A minibinder against an Acinetobacter hotdog fold protein

The surface that the binder covers lies near the amino terminus of the target, a hotdog fold domain-containing protein from an unclassified Acinetobacter. Two helices and the loop between them present a hydrophobic patch, interspersed with lysines and other polar residues.

Target sequence: MNNRTLNVWNIAKKLPLGKVLFNQMIQLKAPYFKSIRTKIIELRPDFCQVQMSKEKRILNHLDTVHAIALCNLAELTGGLMTEVTLPPSHRWIPDGMQVNYIKKATTDLTAVAYPLTPIQAGQSIPNRFVACVEVHDQNQALVFRAEINMWVTSR

Starting binder, 72 residues: GISEEYIKKLAPAMLAFFESDDPDRPLVVEDDNMRVRMRIKDGVARIRMRVRRPDGSFKVWRERDRLSPDDN

Here is the predicted structure of the unmutated complex.
């Protein structure tokens, strides 16, 4: 199995400014993610970690990160995790997301994505895959949680 | 700056390279400030680059990396 996105990440991260380079490649392919300033820190099967900078353009009038920016971060982090976790023989599309806004987000943030139920070695690929995303602030407090339902089909 | 130029030129070239149908075509990006060549063959990425630093000197970099094989 040759996961193209994971191979791109592994090559890019070894280049000068590689994580910035990879983020730019994502934004070229999916321009909506330009609305948030992110840096992918870690990407592997069953795991993705993304940092997001607190910036004025994603804040509400109370200097907290806008709810929709958190959802955007969750889709980026959960989508990347799903992409490198599922084999290239399968495709996925989100068909729902449940979110909880737990605490006001007032600092730079760290998002971590993982599957609700990891796919075991030798297991048939299920038609449903749930990406869990947890977002913590600089004090390691949980501020936001999402569960993204992915519909999975063969290519 | 040079860092900004590096990202702006290399990112689209890498995206096009990984999406290409031609397995024999290398990635080549070259101007006065950088020379980058990458080829993937038989699961091995070979990368050569020369990038000008802000102080005018060059960083020369080479990498050979075996990509993850399929699990069958």
């Amino acid at each position: 199995m040759n996961n193209r996105t994971l191979n791109v990440w592994n090559i890019a991260k070894k280049l000068p400014l590689g994580k910035v380079l990879f983020n730019q490649m994502i934004q070229l392919k999916a321009p909506y993610f330009k609305s948030i300033r992110t840096k992918i820190i870690e990407l592997r099967p069953d795991f993705c970690q993304v940092q997001m900078s607190k910036e004025k353009r994603i804040l509400n009038h109370l200097d907290t990160v806008h709810a929709i920016a958190l959802c955007n971060l969750a889709e980026l982090t959960g989508g990347l995790m799903t992409e490198v976790t599922l084999p290239p023989s399968h495709r996925w599309i989100p068909d729902g997301m449940q979110v909880n806004y737990i605490k006001k987000a007032t600092t730079d943030l760290t998002a971590v994505a993982y599957p609700l139920t990891p796919i075991q070695a030798g297991q048939s690929i299920p038609n449903r895959f749930v990406a869990c995303v947890e977002v913590h602030d600089q004090n390691q407090a949980l501020v936001f949680r999402a569960e993204i339902n992915m519909w999975v089909t063969s290519r | 700056g040079i860092s900004e130029e590096y990202i702006k030129k290399l990112a689209p070239a890498m995206l096009a390279f990984f999406e290409s149908d031609d397995p024999d075509r290398p990635l080549v990006v070259e101007d006065d400030n950088m020379r980058v060549r990458m080829r993937i063959k038989d699961g091995v990425a070979r990368i050569r680059m020369r990038v000008r630093r802000p102080d005018g000197s060059f960083k020369v970099w080479r990498e050979r990396d075996r990509l993850s094989p399929d699990d069958n």

All structures and outcomes here are computed predictions, and none has been tested by experiment.

The binder's first helix supplies much of the starting interface. Its Ile7, Leu10 and Met14 gather around target Leu21, its Phe18 lies against target Val8 and Ile11, and its Glu19 forms a salt bridge with target Lys29. The binder's third and fourth strands cover target Ile11, Lys14, Leu15 and Pro16. Each trial makes edits to the parent, meaning the best binder so far, and is judged against it.

Trial 1. As long as Leu15 to Ala and Asp65 to Arg are included, the binder is predicted to fall far short of the parent. In the parent, binder Leu15 rests against target Lys29, and Asp65, on the fourth strand, pairs with target Lys14. The variant cannot be placed reliably, so its contacts are unknown. Alanine probably gives up packing, and arginine would set one positive charge beside another. Neither edit is kept.

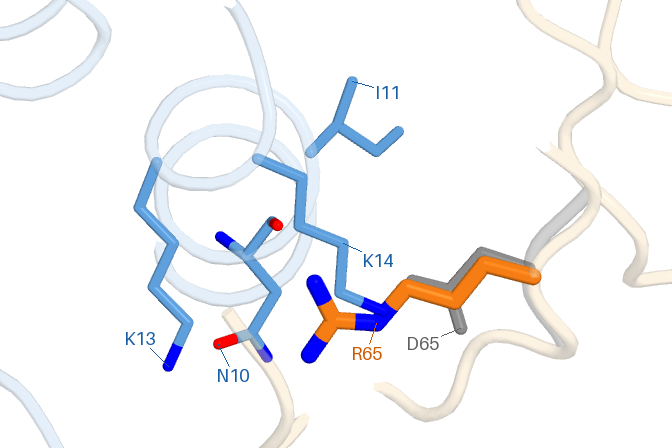
Asp65 to Arg near target Asn10, Ile11, Lys13 and Lys14, with the old side chain in gray, the new one in orange and target residues in blue. Throughout, dashed lines are the polar contacts of just the one model drawn; the text counts only contacts that most of the models share.

Trial 2. With Leu10 to Trp and Asp71 to Ile, predicted binding deteriorates sharply relative to the parent. Binder Leu10 touches target Leu21, and tryptophan reaches target Leu15 as well. In the binder's tail, Asp71 has no lasting partner, whereas isoleucine meets target Pro45. These added contacts do not explain the loss, and they show that touching more of the target need not improve a design. The parent stays.

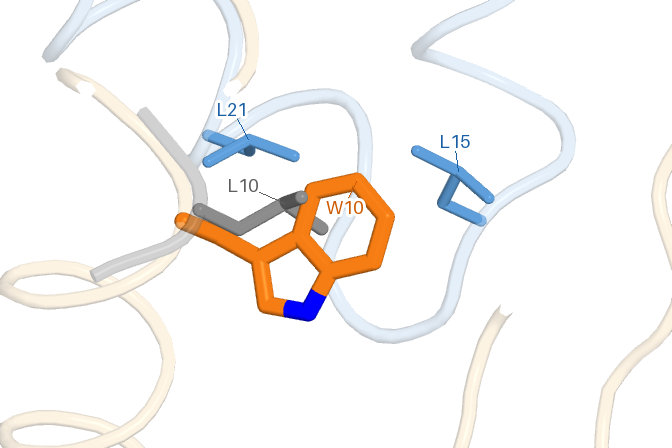
Leu10 to Trp beside target Leu15 and Leu21.

Trial 3. If Ile7 to Val and Ile40 to Leu are engineered into the binder, the target is expected to find it much the same partner. Valine, one carbon smaller, preserves the contacts of Ile7 with target Leu17, Val20, Leu21 and Gln24. Binder position 40, on the second strand, only grazes target Ile11 with either side chain. The salt bridge from binder Asp65 to target Lys14 disappears, which suggests that it is not essential. With no clear gain, the parent is retained.

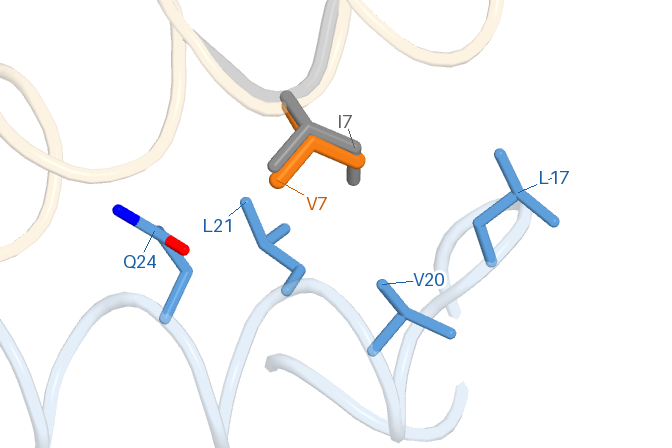
Ile7 to Val among target Leu17, Val20, Leu21 and Gln24.

Trial 4. Once Leu15 to Ala, Met49 to Ile and Trp61 to Phe are introduced, the modelled interaction weakens greatly. In the parent, Leu15 meets target Lys29, Met49 meets target Pro16, and Trp61 covers target Lys14 and Leu15. No dependable arrangement emerges for the variant. Each replacement has a shorter reach, so packing may suffer on both helix and strands. All three are dropped.

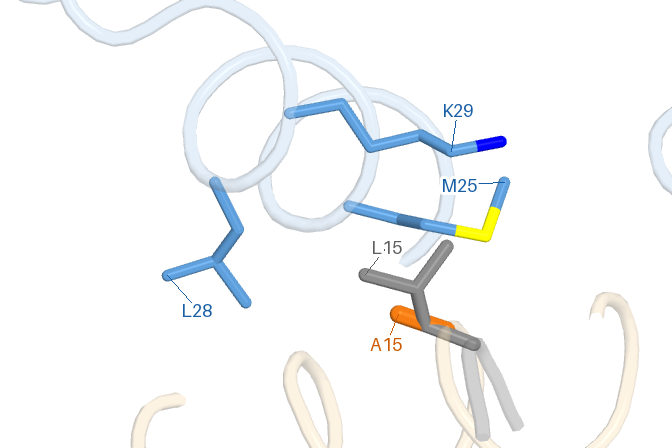
Leu15 to Ala with target Met25, Leu28 and Lys29.

Trial 5. As long as it carries Tyr6 to Leu, Glu19 to Gln and Trp61 to Ile, the binder is expected to underperform the parent by a wide margin. Binder Tyr6 lies against target Pro16 and Leu17 and hydrogen bonds to the proline's backbone. The edits remove that ring, the charge that pairs with target Lys29, and the ring over target Lys14 and Leu15. Any of these could matter, and the variant's position on the target is uncertain. The parent stands.

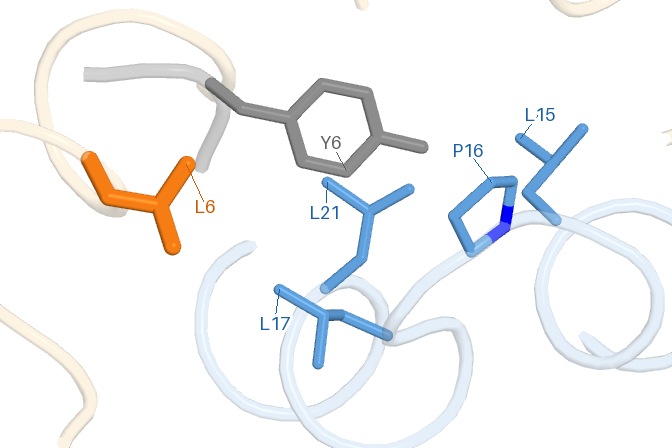
Tyr6 to Leu near target Leu15, Pro16, Leu17 and Leu21.

Trial 6. For Ala11 to Met, Leu15 to Ala and Glu19 to Asp, computed binding deteriorates steeply, and the edits are discarded. In the parent's helix, Ala11 sits against target Gln24, while Leu15 and Glu19 engage target Lys29. No trustworthy complex shows what replaces these contacts. Methionine may crowd the site, and aspartate may be too short for the salt bridge. Leu15 to Ala has now accompanied three large losses, making it suspect, although never on its own.

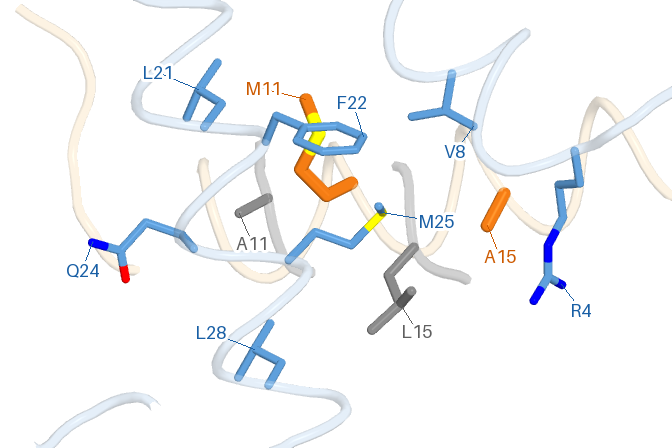
Ala11 to Met and Leu15 to Ala amid target residues including Leu21, Gln24, Met25 and Leu28.

Trial 7. If Trp61 to Tyr and Asp71 to Ala are built in, the target is predicted to find the binder a tighter partner. Where tryptophan covers target Lys14 and Leu15, tyrosine lies against target Pro16. Aromatic rings often pack well against proline, a plausible source of the gain. Binder position 71 makes no persistent contact before or after, but an indirect contribution cannot be excluded. Both edits pass into the new parent.

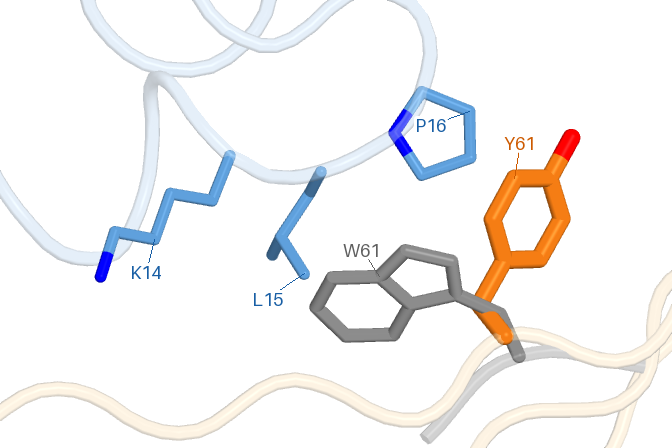
Trp61 to Tyr beside target Lys14, Leu15 and Pro16.

Trial 8. Once Leu10 to Phe and Phe18 to Tyr are introduced, the predicted interaction weakens markedly. Binder position 10 still touches target Leu21. Whereas Phe18 contacts target Val8 and Ile11, tyrosine leaves Ile11, adds target Arg4, Thr5, Met25 and Lys29, and hydrogen bonds to Thr5 and, through its backbone, to Arg4. The binder shifts, and its Ser68 loses a backbone hydrogen bond to target Asn7. Extra bulk or the new hydroxyl may force a poorer fit. The parent is kept.

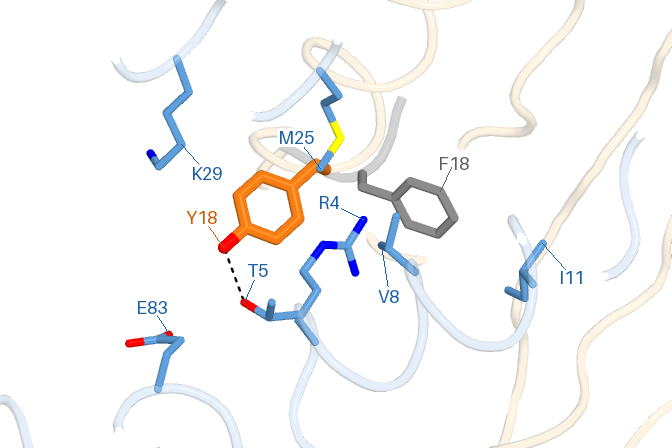
Phe18 to Tyr among target residues including Arg4, Thr5, Val8, Ile11, Met25 and Lys29.

Trial 9. As long as Leu10 to Lys and Met14 to Thr are present, the binder is predicted to trail the parent badly. Binder Met14 lies centrally, touching target Ala12, Leu15, Leu21 and Met25, and Leu10 helps cover that same Leu21. The variant has no reliable placement, but a charged lysine and a short, polar threonine are probably poor matches for so hydrophobic a surface. Neither is carried forward.

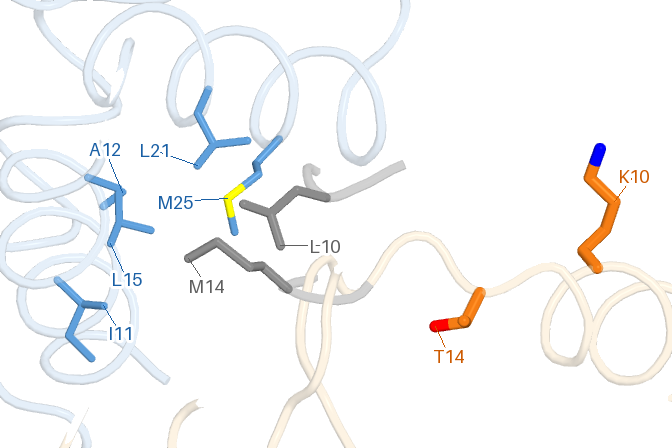
Met14 to Thr and Leu10 to Lys near target Ile11, Ala12, Leu15, Leu21 and Met25.

Trial 10. With Tyr6 to Phe and Leu67 to Val, modelled binding deteriorates severely. Phenylalanine lacks the hydroxyl that binder Tyr6 offers the backbone of target Pro16, and valine shortens a loop residue that touches target Asn7 and Ile11. Both edits look conservative, yet the complex becomes too uncertain to interpret, and the loss cannot be assigned to either. The parent remains.

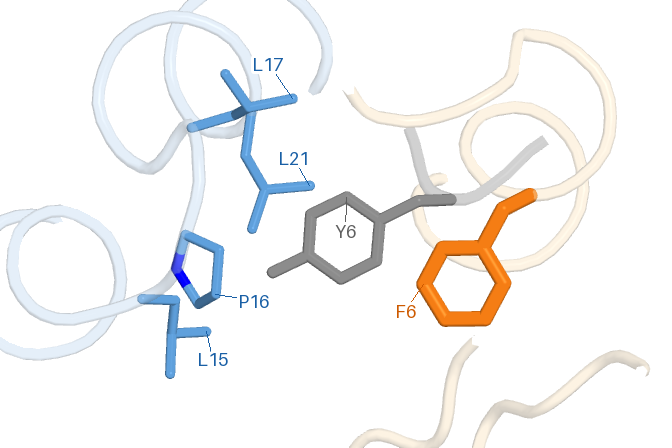
Tyr6 to Phe near target Leu15, Pro16, Leu17 and Leu21.

Trial 11. If Met49 to Asn and Tyr61 to Glu are engineered in, the target is expected to find the binder a far looser partner. Both original side chains press against target Pro16. Asparagine merely brushes target Leu15 and Pro16, glutamate finds no regular partner, and the binder moves, again losing the hydrogen bond from its Ser68 to target Asn7. This nonpolar target loop appears to need hydrophobic cover. The edits are set aside.

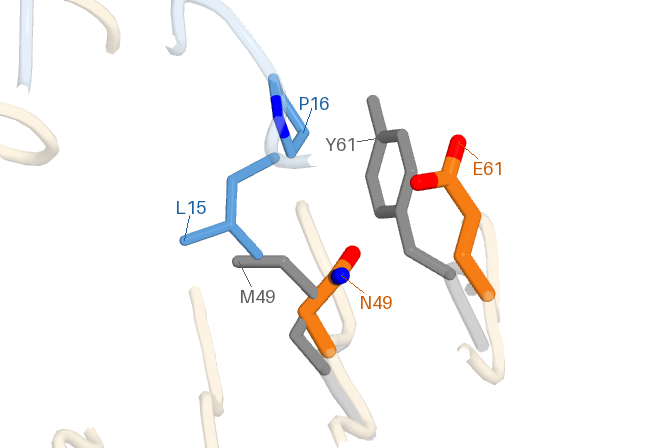
Met49 to Asn and Tyr61 to Glu with target Leu15 and Pro16.

Trial 12. Once Leu10 to Met and Pro69 to Val are introduced, the computed interaction weakens. Methionine maintains the contact with target Leu21, and valine skims target Met1 and Asn2, where proline has no consistent contact. Elsewhere, binder Tyr61 parts from target Pro16. That separation may contribute, as may the greater flexibility of both new residues. The parent is unchanged.

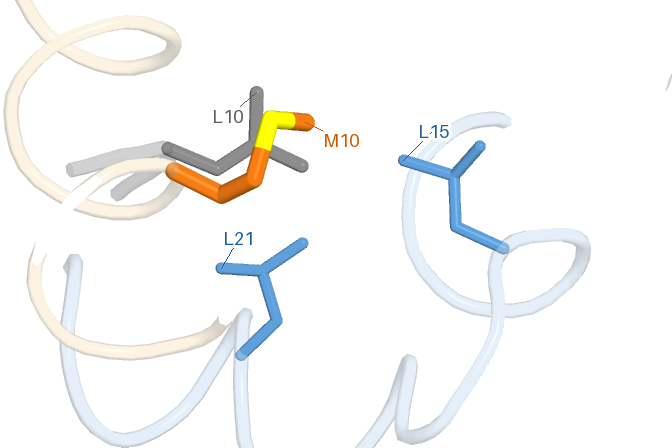
Leu10 to Met beside target Leu15 and Leu21.

Trial 13. As long as Leu10 to Trp, Leu15 to Ile and Asp65 to Met are included, the binder is predicted to perform far below the parent. Tryptophan hardly reaches target Leu21. Isoleucine keeps the leucine's contacts with target Leu28 and Lys29 and adds Met25, while methionine trades the salt bridge for packing against target Asn10, Ile11 and Lys14. The binder is displaced, its Met14 leaving target Ala12 and its Tyr61 leaving target Pro16. The new packing apparently fails to compensate, and no edit is retained.

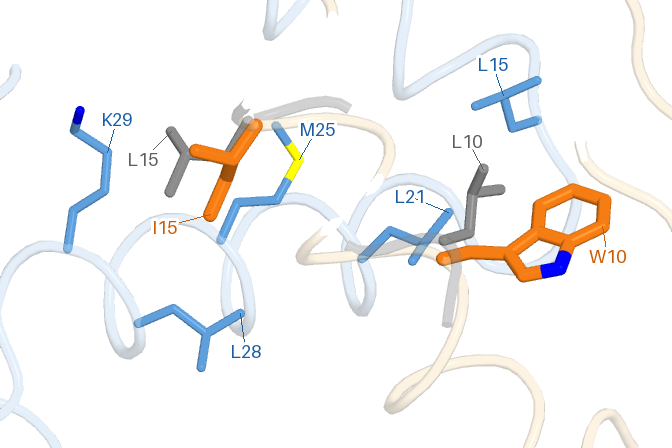
Leu15 to Ile and Leu10 to Trp with target Leu15, Leu21, Met25, Leu28 and Lys29.

Trial 14. For Pro26 to Ser, Val51 to Leu and Ser68 to Asp, predicted binding improves relative to the parent. On the third strand, Val51 has no stable contact, but the longer leucine reaches target Pro16. Binder position 26 has no steady partner either way, and position 68 keeps its backbone hydrogen bond to target Asn7. Although binder Met14 loses touch with target Ala12, fuller cover of the proline could explain the gain. The three edits, untested separately, enter the parent together.

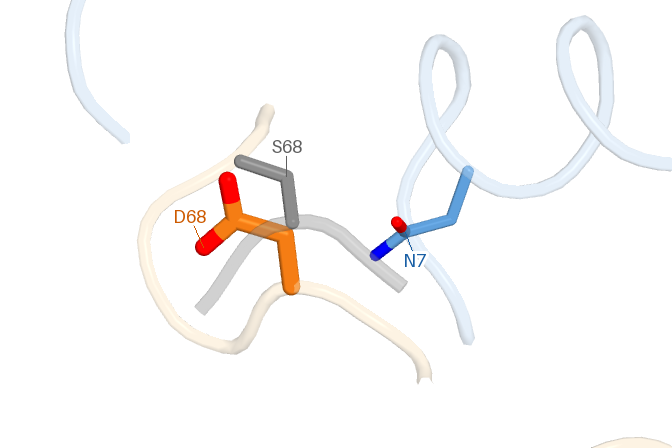
Ser68 to Asp beside target Asn7.

Trial 15. If Ala45 to Pro and Asp68 to Glu are built in, the target is predicted to find the binder a much looser partner. Binder position 45 stays in marginal contact with target Ile11, while position 68 loses its hydrogen bond to target Asn7. The binder shifts, separating its Tyr6, Ile7 and Leu67 from target Leu17, Val20 and Asn7, respectively. Proline lacks an amide hydrogen and may distort the third strand, though glutamate could also unsettle the tail. Both are dropped.

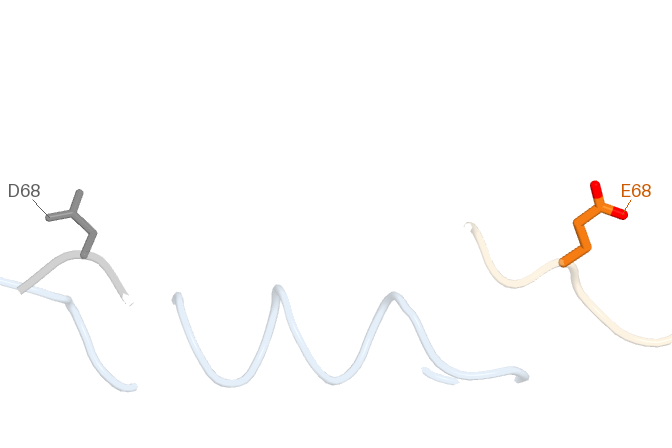
Asp68 to Glu, with the earlier binder superimposed on the variant.

Trial 16. Once Tyr6 to Ile and Ser20 to Asn are introduced, the modelled interaction strengthens. In this parent, Tyr6 rests only on target Leu17, which isoleucine scarcely touches. Binder position 20, in a loop, exchanges a glancing contact with target Asn2 for one with Asn3, and the backbone of binder Phe18 gains a hydrogen bond to target Asn3. That bond may help, since the edited residues' own contacts explain little. Both edits are kept.

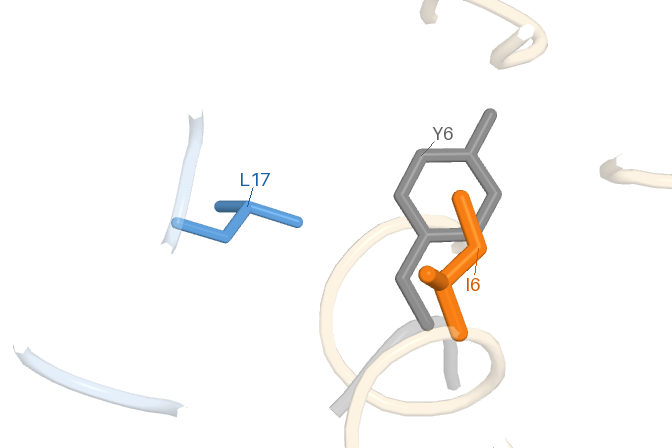
Tyr6 to Ile beside target Leu17.

The best design overall combines Trp61 to Tyr, Asp71 to Ala, Pro26 to Ser, Val51 to Leu, Ser68 to Asp, Tyr6 to Ile and Ser20 to Asn. It is predicted to bind far better than the starting design, and its interface is modelled with confidence.

Final sequence: GISEEIIKKLAPAMLAFFENDDPDRSLVVEDDNMRVRMRIKDGVARIRMRLRRPDGSFKVYRERDRLDPDAN

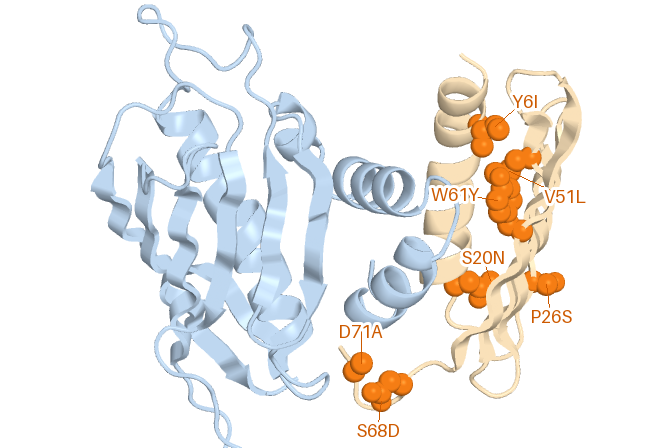
The whole final complex, with the target in pale blue, the binder in pale orange and side chains that differ from the start as orange spheres.

Against this target, the predictions favor a helix with a hydrophobic face: binder Ile7, Leu10 and Met14 around target Leu21, binder Pro12 and Leu15 against target Leu28, and binder Phe18 on target Val8 and Ile11. Valine appears tolerable at position 7. Every variant that replaces binder Leu10, Met14, Leu15 or Phe18 fares worse, although each carries more than one edit. Acidic residues at binder positions 19 and 65 complement target Lys29 and Lys14, the latter pairing seemingly dispensable.

The predictions also favor nonpolar or aromatic cover for target Leu15 and Pro16, supplied by binder Ile47, Met49, Leu51 and Tyr61. The binder's tail contributes largely through backbone hydrogen bonds, from Asp68, Pro69, Ala71 and Asn72 to the target stretch from Arg4 to Asn7. The changes to avoid, as far as combined edits can show, are polar side chains facing the hydrophobic patch, bulky rings at binder position 10, alanine at position 15, a positive charge beside target Lys14, and proline within the third strand.